Side-chain swaps in a minibinder against a Segatella Tudor domain-containing protein

The target is a Tudor domain-containing protein from Segatella, represented by this sequence: MDKLEYIPGDFISVYVGVKKYIVEVIGTENENEVLSYQIKFPTGEIQYADKDNIVPIPLTPEILEKNGWKNDGYDWYKLPTKRAYLYITKDIITLGEFLVCVGLDRHNLASINFVHQLQHILFGLRLNSEMEV

The starting minibinder: GSERRIREYARAIELMIRQFPMFREEIEAFKPDFLEAARSRDPDDAYARAKAAERDLKRRIRRRVRREGRGAGLGKMVLDLVRKLIKKMRAEN

Structure prediction before any mutation:
């Protein structure tokens, strides 16, 4: 039984046949240890997806820039909040990971790989977690 | 080969210099010591030399932070990355 990884509002990819689509999670169902996700396509169509067909969306600098994060010229991406700046930079040792930090001294909050993980951090900080992918 | 891994380590260290310009001088001094350690054919010698380079880097970072009056968190991040790099080197050696 896999633990609940995705929550409503998360953006993920799903396979329908051999094609992969970017979708939004809008609900979940759990029946006798079988977890499925209610997903919404960009067309507005709603389907249920088996967890085996779900692929998380890799976080990229391009996605960060689309969502208001600004590169400081040294490959730190920063986002202002009411209390402090948040910072994201690539983990140069563990490829595909990003380090998420807060404040001037860049206290590390998390290491993440995927869009939905960033959404979870923003949601937990009571920030807007809606994202363009 | 080992030459490919040495180039990968060197590239990672150069990226670290770019990410942490406050510690450019300190990381630049660390680079040759670490790369020499990574070339050792004796795994115990390689690790001992890499840890010595880390200790020197830590000392230099602490001095920089005291001098500047800021950057302790950034310094910790550099050291954490260096420890990851040493662990990677050890696993590949």
């Amino acid at each position: 039984m896999d633990k609940l990884e995705y929550i409503p509002g998360d953006f993920i990819s799903v396979y329908v046949g051999v094609k992969k689509y970017i979708v939004e999670v809008i609900g979940t169902e759990n029946e006798n240890e079988v977890l499925s996700y209610q997903i919404k396509f960009p067309t507005g169509e709603i389907q249920y997806a088996d967890k085996d067909n779900i692929v998380p969306i890799p976080l990229t600098p391009e996605i960060l820039e689309k969502n208001g994060w600004k590169n400081d010229g040294y490959d730190w991406y920063k986002l202002p909040t009411k209390r402090a700046y948040l910072y994201i930079t690539k983990d140069i040792i563990t490829l595909g990971e990003f380090l998420v930090c807060v404040g001037l001294d860049r206290h590390n909050l998390a290491s993440i790989n995927f869009v939905h993980q960033l959404q979870h951090i923003l949601f937990g900080l009571r920030l807007n977690s809606e994202m363009e992918v | 080969g080992s030459e490919r891994r040495i180039r990968e380590y060197a590239r990672a260290i150069e990226l670290m210099i770019r990410q942490f310009p406050m510690f450019r001088e300190e990381i630049e001094a660390f680079k040759p010591d670490f790369l020499e350690a990574a070339r050792s054919r004796d795994p115990d010698d390689a690790y001992a030399r890499a840890k010595a380079a880390e200790r020197d880097l830590k000392r230099r970072i602490r001095r920089r932070v005291r001098r500047e009056g800021r950057g302790a968190g950034l310094g910790k991040m550099v050291l954490d990355l260096v420890r990851k790099l040493i662990k990677k080197m050890r696993a590949e050696n």

All structures, and all judgments of whether a swap strengthens, weakens or maintains binding, are computed rather than measured.

The first step makes p.Ala72Tyr in binder helix 4, and predicted binding is essentially unchanged. Either residue hydrogen-bonds to target Asp105 through its backbone, which requires no particular side chain. The starting design remains the parent, the best design so far on which each swap is made.

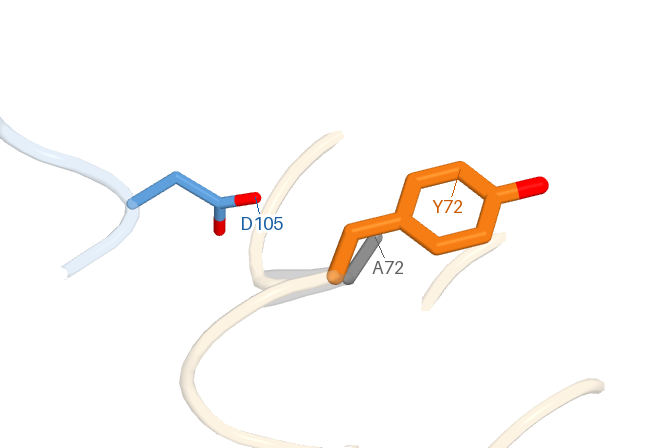
The swap p.Ala72Tyr beside target Asp105, with the old side chain gray, the new one orange and target residues blue. These views use one predicted model apiece and draw its polar contacts as dashes; some don't hold up in repeat predictions, and the text doesn't count them.

In helix 1, p.Gln19Phe is predicted to be strongly unfavorable for binding. Binder Gln19 hydrogen-bonds to target Thr89 and the backbone of target Lys90, while its own backbone bonds to target Trp76. With phenylalanine, the binder cannot be placed reliably. A rigid ring unable to form these side-chain bonds probably suits the site poorly, and Gln19 stays.

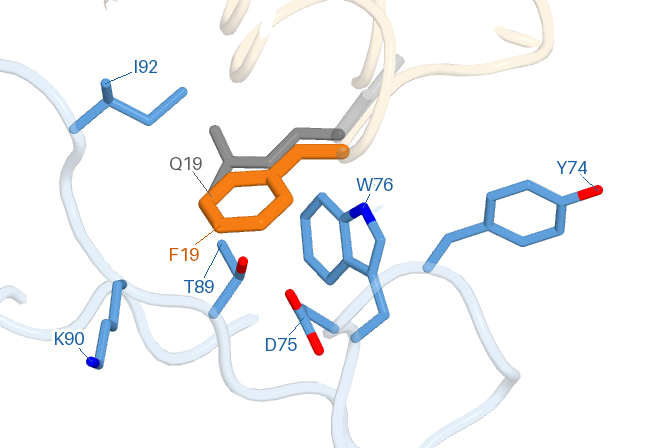
The swap p.Gln19Phe among target Tyr74, Asp75, Trp76, Thr89, Lys90 and Ile92.

For p.Arg18Asn, also in helix 1, the modelled outcome is little change in target engagement. The arginine's salt bridge to target Asp75 gives way to glancing contact with target Tyr74 and Asp75, while binder Leu74 gains contact with target Trp76. The bridge appears dispensable, and the parent is retained.

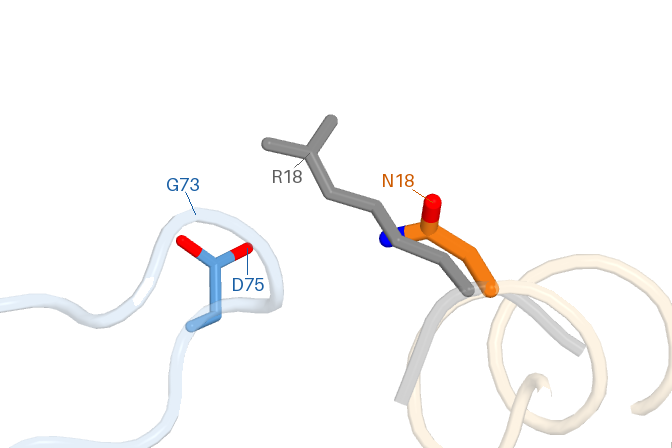
The swap p.Arg18Asn near target Gly73 and Asp75.

With p.Ala12Leu in helix 1, the binder is predicted to hold the target more tightly. Alanine scarcely reaches target Ile92 and Ile93, whereas leucine rests against Ile93, and binder Leu74 gains contact with target Trp76. The longer side chain probably fills space beside this hydrophobic target loop. This variant becomes the parent.

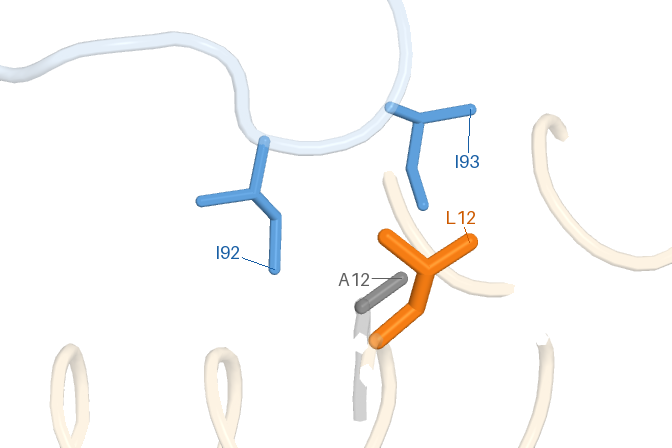
The swap p.Ala12Leu beside target Ile92 and Ile93.

The computed change in binding for p.Leu74Arg in helix 4 is negligible. The main-chain bond to target Asp105 and packing against target Arg106 persist, although like charges now sit close together. Contact with target Trp76 disappears, as does that between binder Pro21 and target Tyr74. These losses seem tolerable, but the swap is not kept.

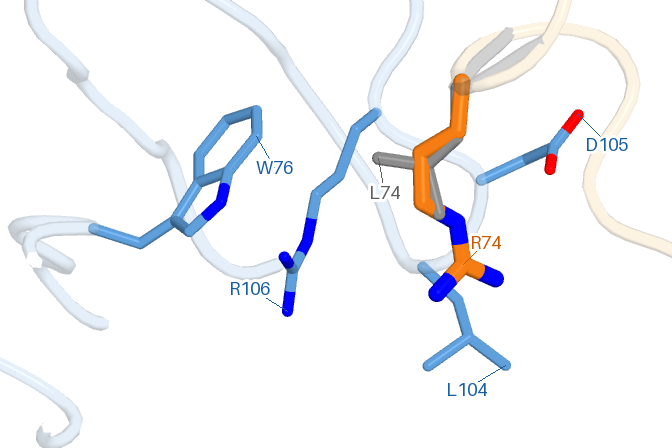
The swap p.Leu74Arg with target Trp76, Leu104, Asp105 and Arg106.

Back at binder position 72, p.Ala72Arg is predicted to be neutral for binding. Arginine keeps the backbone hydrogen bond to target Asp105 but forms no salt bridge with it, despite the complementary charge. The parent keeps alanine.

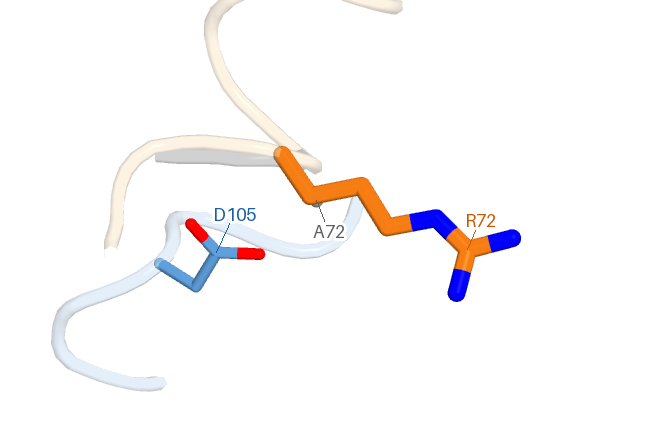
The swap p.Ala72Arg beside target Asp105.

The expected outcome of p.Leu85Lys in helix 4 is a loss of engagement. Leucine lies against target Ile93, which lysine only grazes, and binder Lys84 loses its salt bridge to target Glu97. Binder Leu12 and Leu81 gain contact with target Ile92, apparently too little to offset placing a charge beside a hydrophobic surface. Leu85 stays.

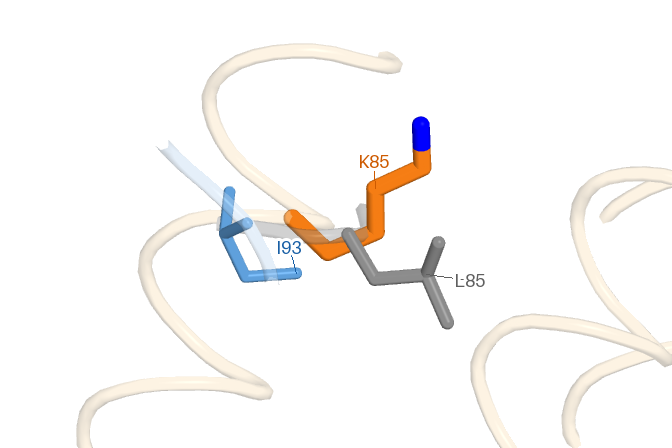
The swap p.Leu85Lys beside target Ile93.

Carrying p.Gln19Arg, the binder is modelled as binding more tightly than the parent. Arginine preserves glutamine's hydrogen bonds to target Trp76, Thr89 and Lys90, and adds packing against target Asp75, Trp76, Thr89 and Ile92. Binder Leu12, Met16 and Leu81 also gain contacts on the target's Ile92 and Ile93 pair. A long side chain with a hydrogen-bonding tip seems to serve both needs here, and Arg19 joins Leu12 in the parent.

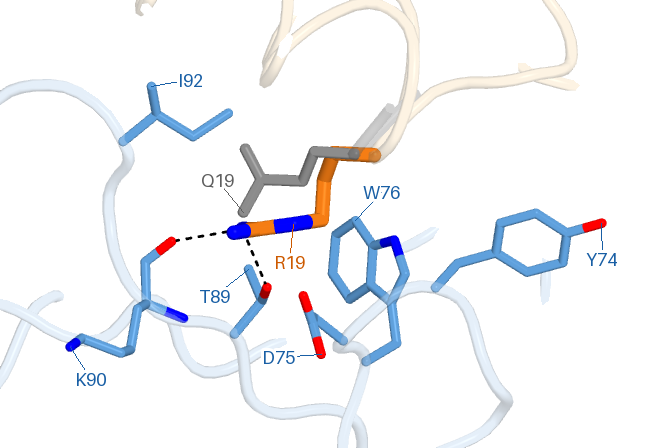
The swap p.Gln19Arg among target Tyr74, Asp75, Trp76, Thr89, Lys90 and Ile92.

For p.Phe20Leu, in the loop after helix 1, the predicted change is a decrease in binding. Phenylalanine sits against target Trp76, but leucine hardly meets it. Binder Met77 also loses target Cys101, and binder Leu81 loses target Ile93. A broad aromatic ring probably covers the tryptophan better, and Phe20 is retained.

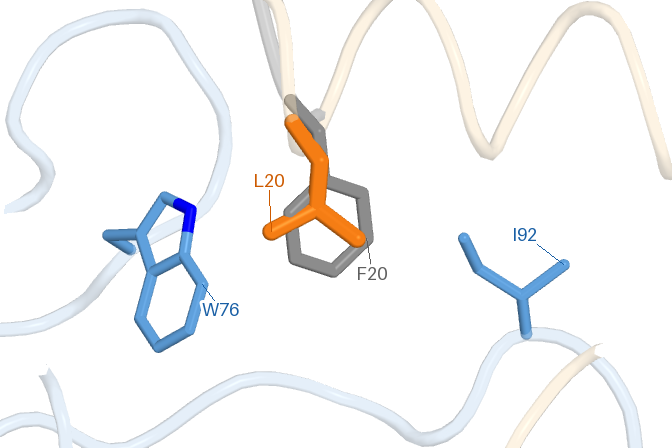
The swap p.Phe20Leu near target Trp76 and Ile92.

In the loop before helix 4, p.Arg70Tyr is computed to be neutral for binding. Arginine only brushes target Asp105, while tyrosine leans on target Leu104. This new contact brings no evident benefit, so the parent stands.

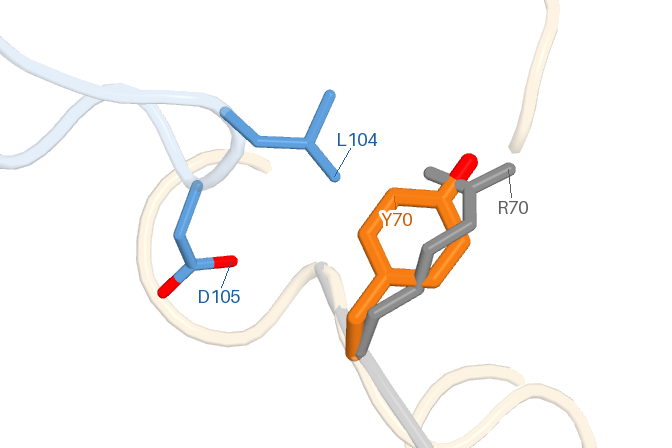
The swap p.Arg70Tyr near target Leu104 and Asp105.

The modelled outcome of p.Arg19Ala is a large loss of engagement. Of the arginine's contacts, only the backbone bond to target Trp76 survives, and binder Leu74 loses its main-chain bond to target Asp105. A methyl group can supply neither the reach nor the polar tip, which suggests that this side chain anchors the interface. Arg19 stays.

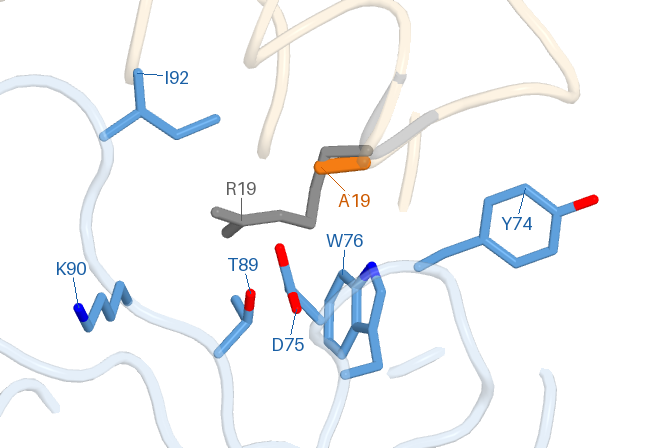
The swap p.Arg19Ala among target Tyr74, Asp75, Trp76, Thr89, Lys90 and Ile92.

With p.Phe20Tyr, the design is expected to bind much like the parent. Tyrosine keeps the packing against target Trp76, consistent with a preference for an aromatic ring. Elsewhere, binder Met77 gains target Arg106, while binder Leu12 loses both target isoleucines and binder Met16 loses target Ile93. The swap is not carried forward.

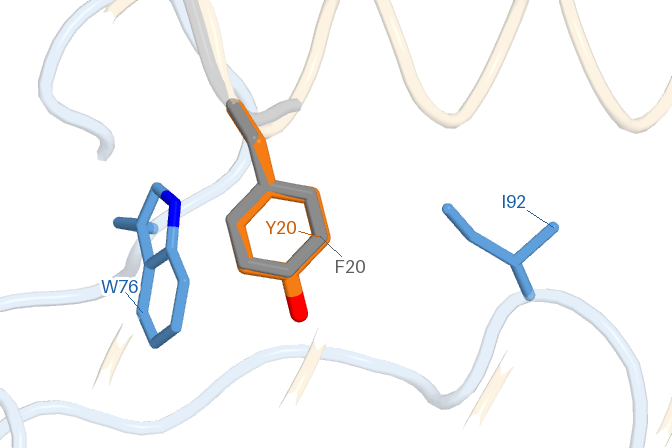
The swap p.Phe20Tyr near target Trp76 and Ile92.

The next step, p.Lys84Ile in helix 4, gives a large decrease in predicted binding. Lysine forms salt bridges with target Asp91 and Glu97, hydrogen-bonds to target Thr94 and lies along target Ile93. Isoleucine retains only the Ile93 contact, and binder Leu12 and Met16 lose packing. The same packing losses are tolerated in the previous step, so the missing charged tip is the likelier cause. Lys84 stays.

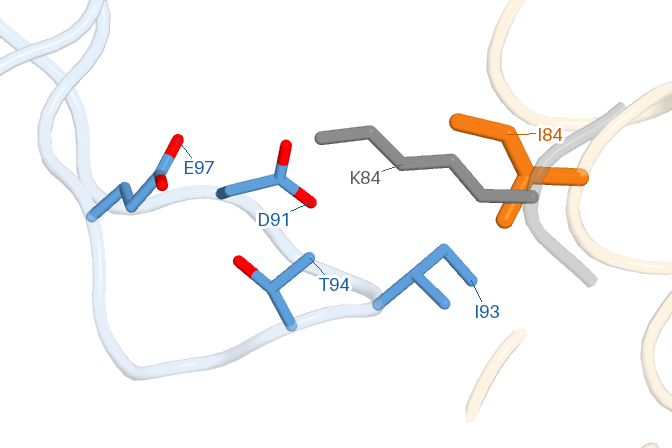
The swap p.Lys84Ile with target Asp91, Ile93, Thr94 and Glu97.

Returning to helix 1, p.Leu12Gln is neutral for predicted binding. Like leucine, glutamine contacts target Ile92 and Ile93, and it adds a hydrogen bond to the Ile92 backbone, while binder Leu81 loses target Ile93. Reach may therefore matter more here than strict hydrophobicity. The parent keeps Leu12.

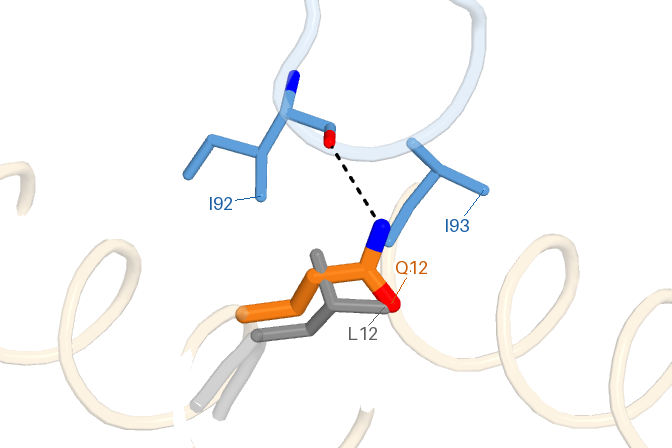
The swap p.Leu12Gln beside target Ile92 and Ile93.

For p.Leu81Phe in helix 4, the computed outcome is no real change in engagement. The ring keeps target Ile92 but exchanges target Ile93 for Asp91 and Leu99, and binder Lys84 loses its bridge to target Glu97. Gains and losses may cancel, and Leu81 remains.

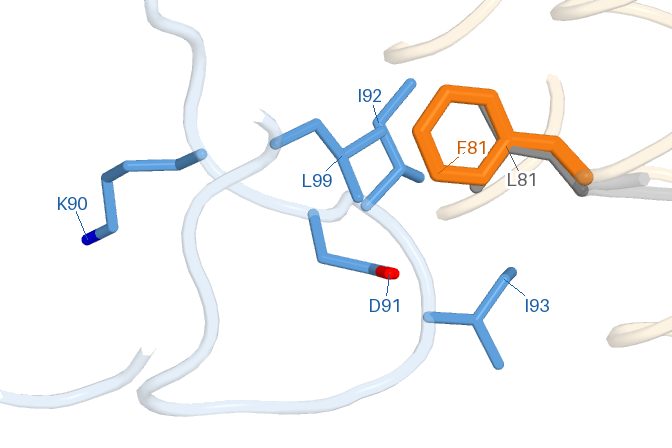
The swap p.Leu81Phe with target Lys90, Asp91, Ile92, Ile93 and Leu99.

A binder bearing p.Met77Gln in helix 4 is predicted to bind about as tightly as the parent. Methionine's packing against target Trp76, Leu99 and Cys101 is replaced by a hydrogen bond to the backbone of target Arg106. Binder Arg19, Leu74 and Leu81 also shed some packing. The polar bond may compensate, but the parent is unchanged.

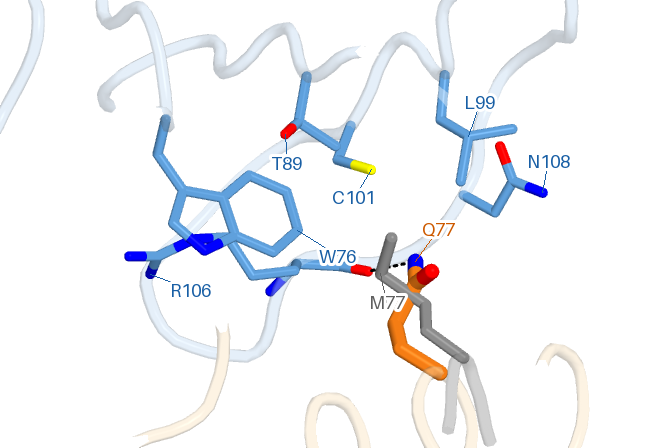
The swap p.Met77Gln among target Trp76, Thr89, Leu99, Cys101, Arg106 and Asn108.

At the same position, p.Met77Leu brings an increase in computed binding. Leucine keeps target Trp76 and meets target Asn108 in place of Leu99 and Cys101, while binder Leu74 loses target Trp76. The contacts alone do not explain the gain, although leucine is less flexible than methionine and may cost less to hold in place. Leu77 enters the parent.

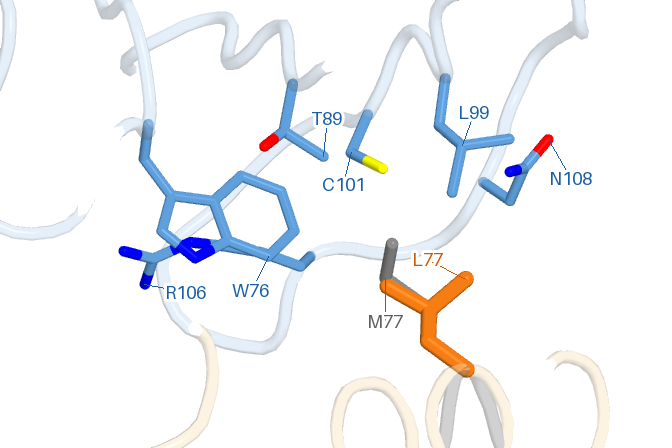
The swap p.Met77Leu among target Trp76, Thr89, Leu99, Cys101, Arg106 and Asn108.

In helix 3, p.Ala48Ser is expected to be neutral for binding. Neither residue makes lasting contact with the target, so the added hydroxyl presumably has little to offer. Ala48 stays.

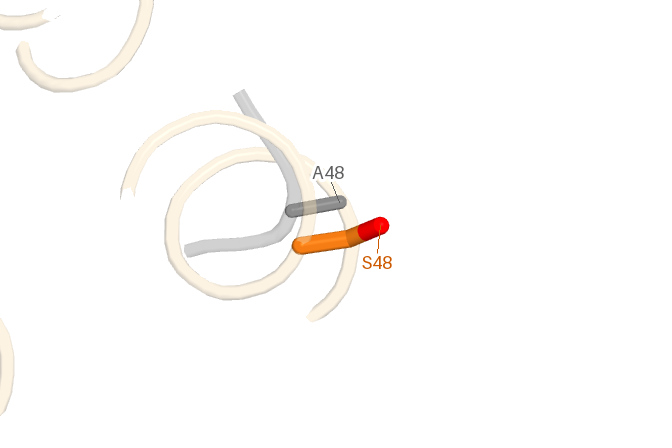
The swap p.Ala48Ser, with no target residue near enough to draw.

The predicted outcome of p.Ala72Thr is essentially unchanged engagement. Threonine makes the same backbone bond to target Asp105 as alanine, tyrosine and arginine, again suggesting that the side chain matters little. The parent is retained.

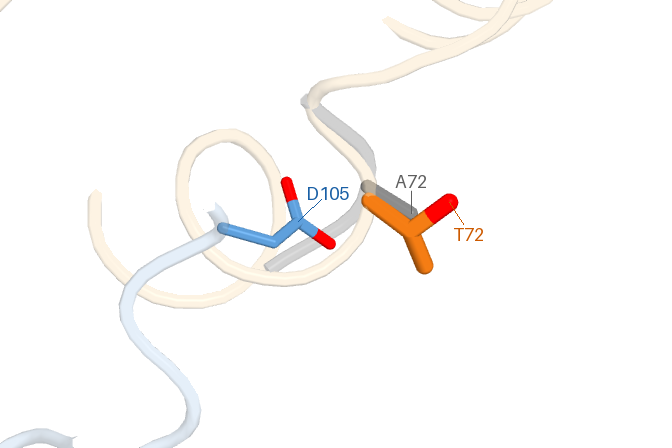
The swap p.Ala72Thr beside target Asp105.

The best design overall combines p.Ala12Leu, p.Gln19Arg and p.Met77Leu, and is predicted to bind far better than the start, with a confidently modelled interface.

Its sequence: GSERRIREYARLIELMIRRFPMFREEIEAFKPDFLEAARSRDPDDAYARAKAAERDLKRRIRRRVRREGRGAGLGKLVLDLVRKLIKKMRAEN

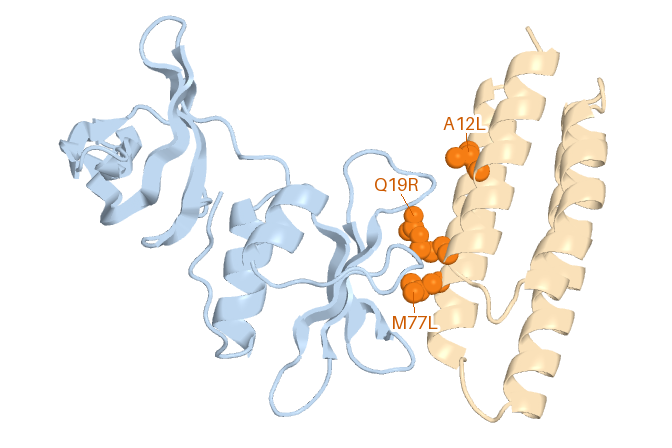
The whole final complex, with the target pale blue, the binder pale orange and side chains that differ from the start as orange spheres.

Against this target, the predictions favor long, positively charged side chains at binder positions 19 and 84. Arg19 combines packing around target Trp76 with hydrogen bonds to target Thr89 and Lys90, while Lys84 pairs with target Asp91 and Glu97. They also favor covering target Ile92 and Ile93, here with binder Leu12, Leu15, Met16, Leu81 and Leu85, although glutamine serves at 12 and phenylalanine at 81. Target Trp76 is best matched by an aromatic ring at binder position 20 and leucine at 77.

Binder residues 71 to 74 hold target Asp105 through their backbone, and the side chains tried at 72 and 74 make little predicted difference. The models argue against a tiny or aromatic residue at binder position 19, a nonpolar replacement at 84, loss of the ring at 20 and a positive charge at 85.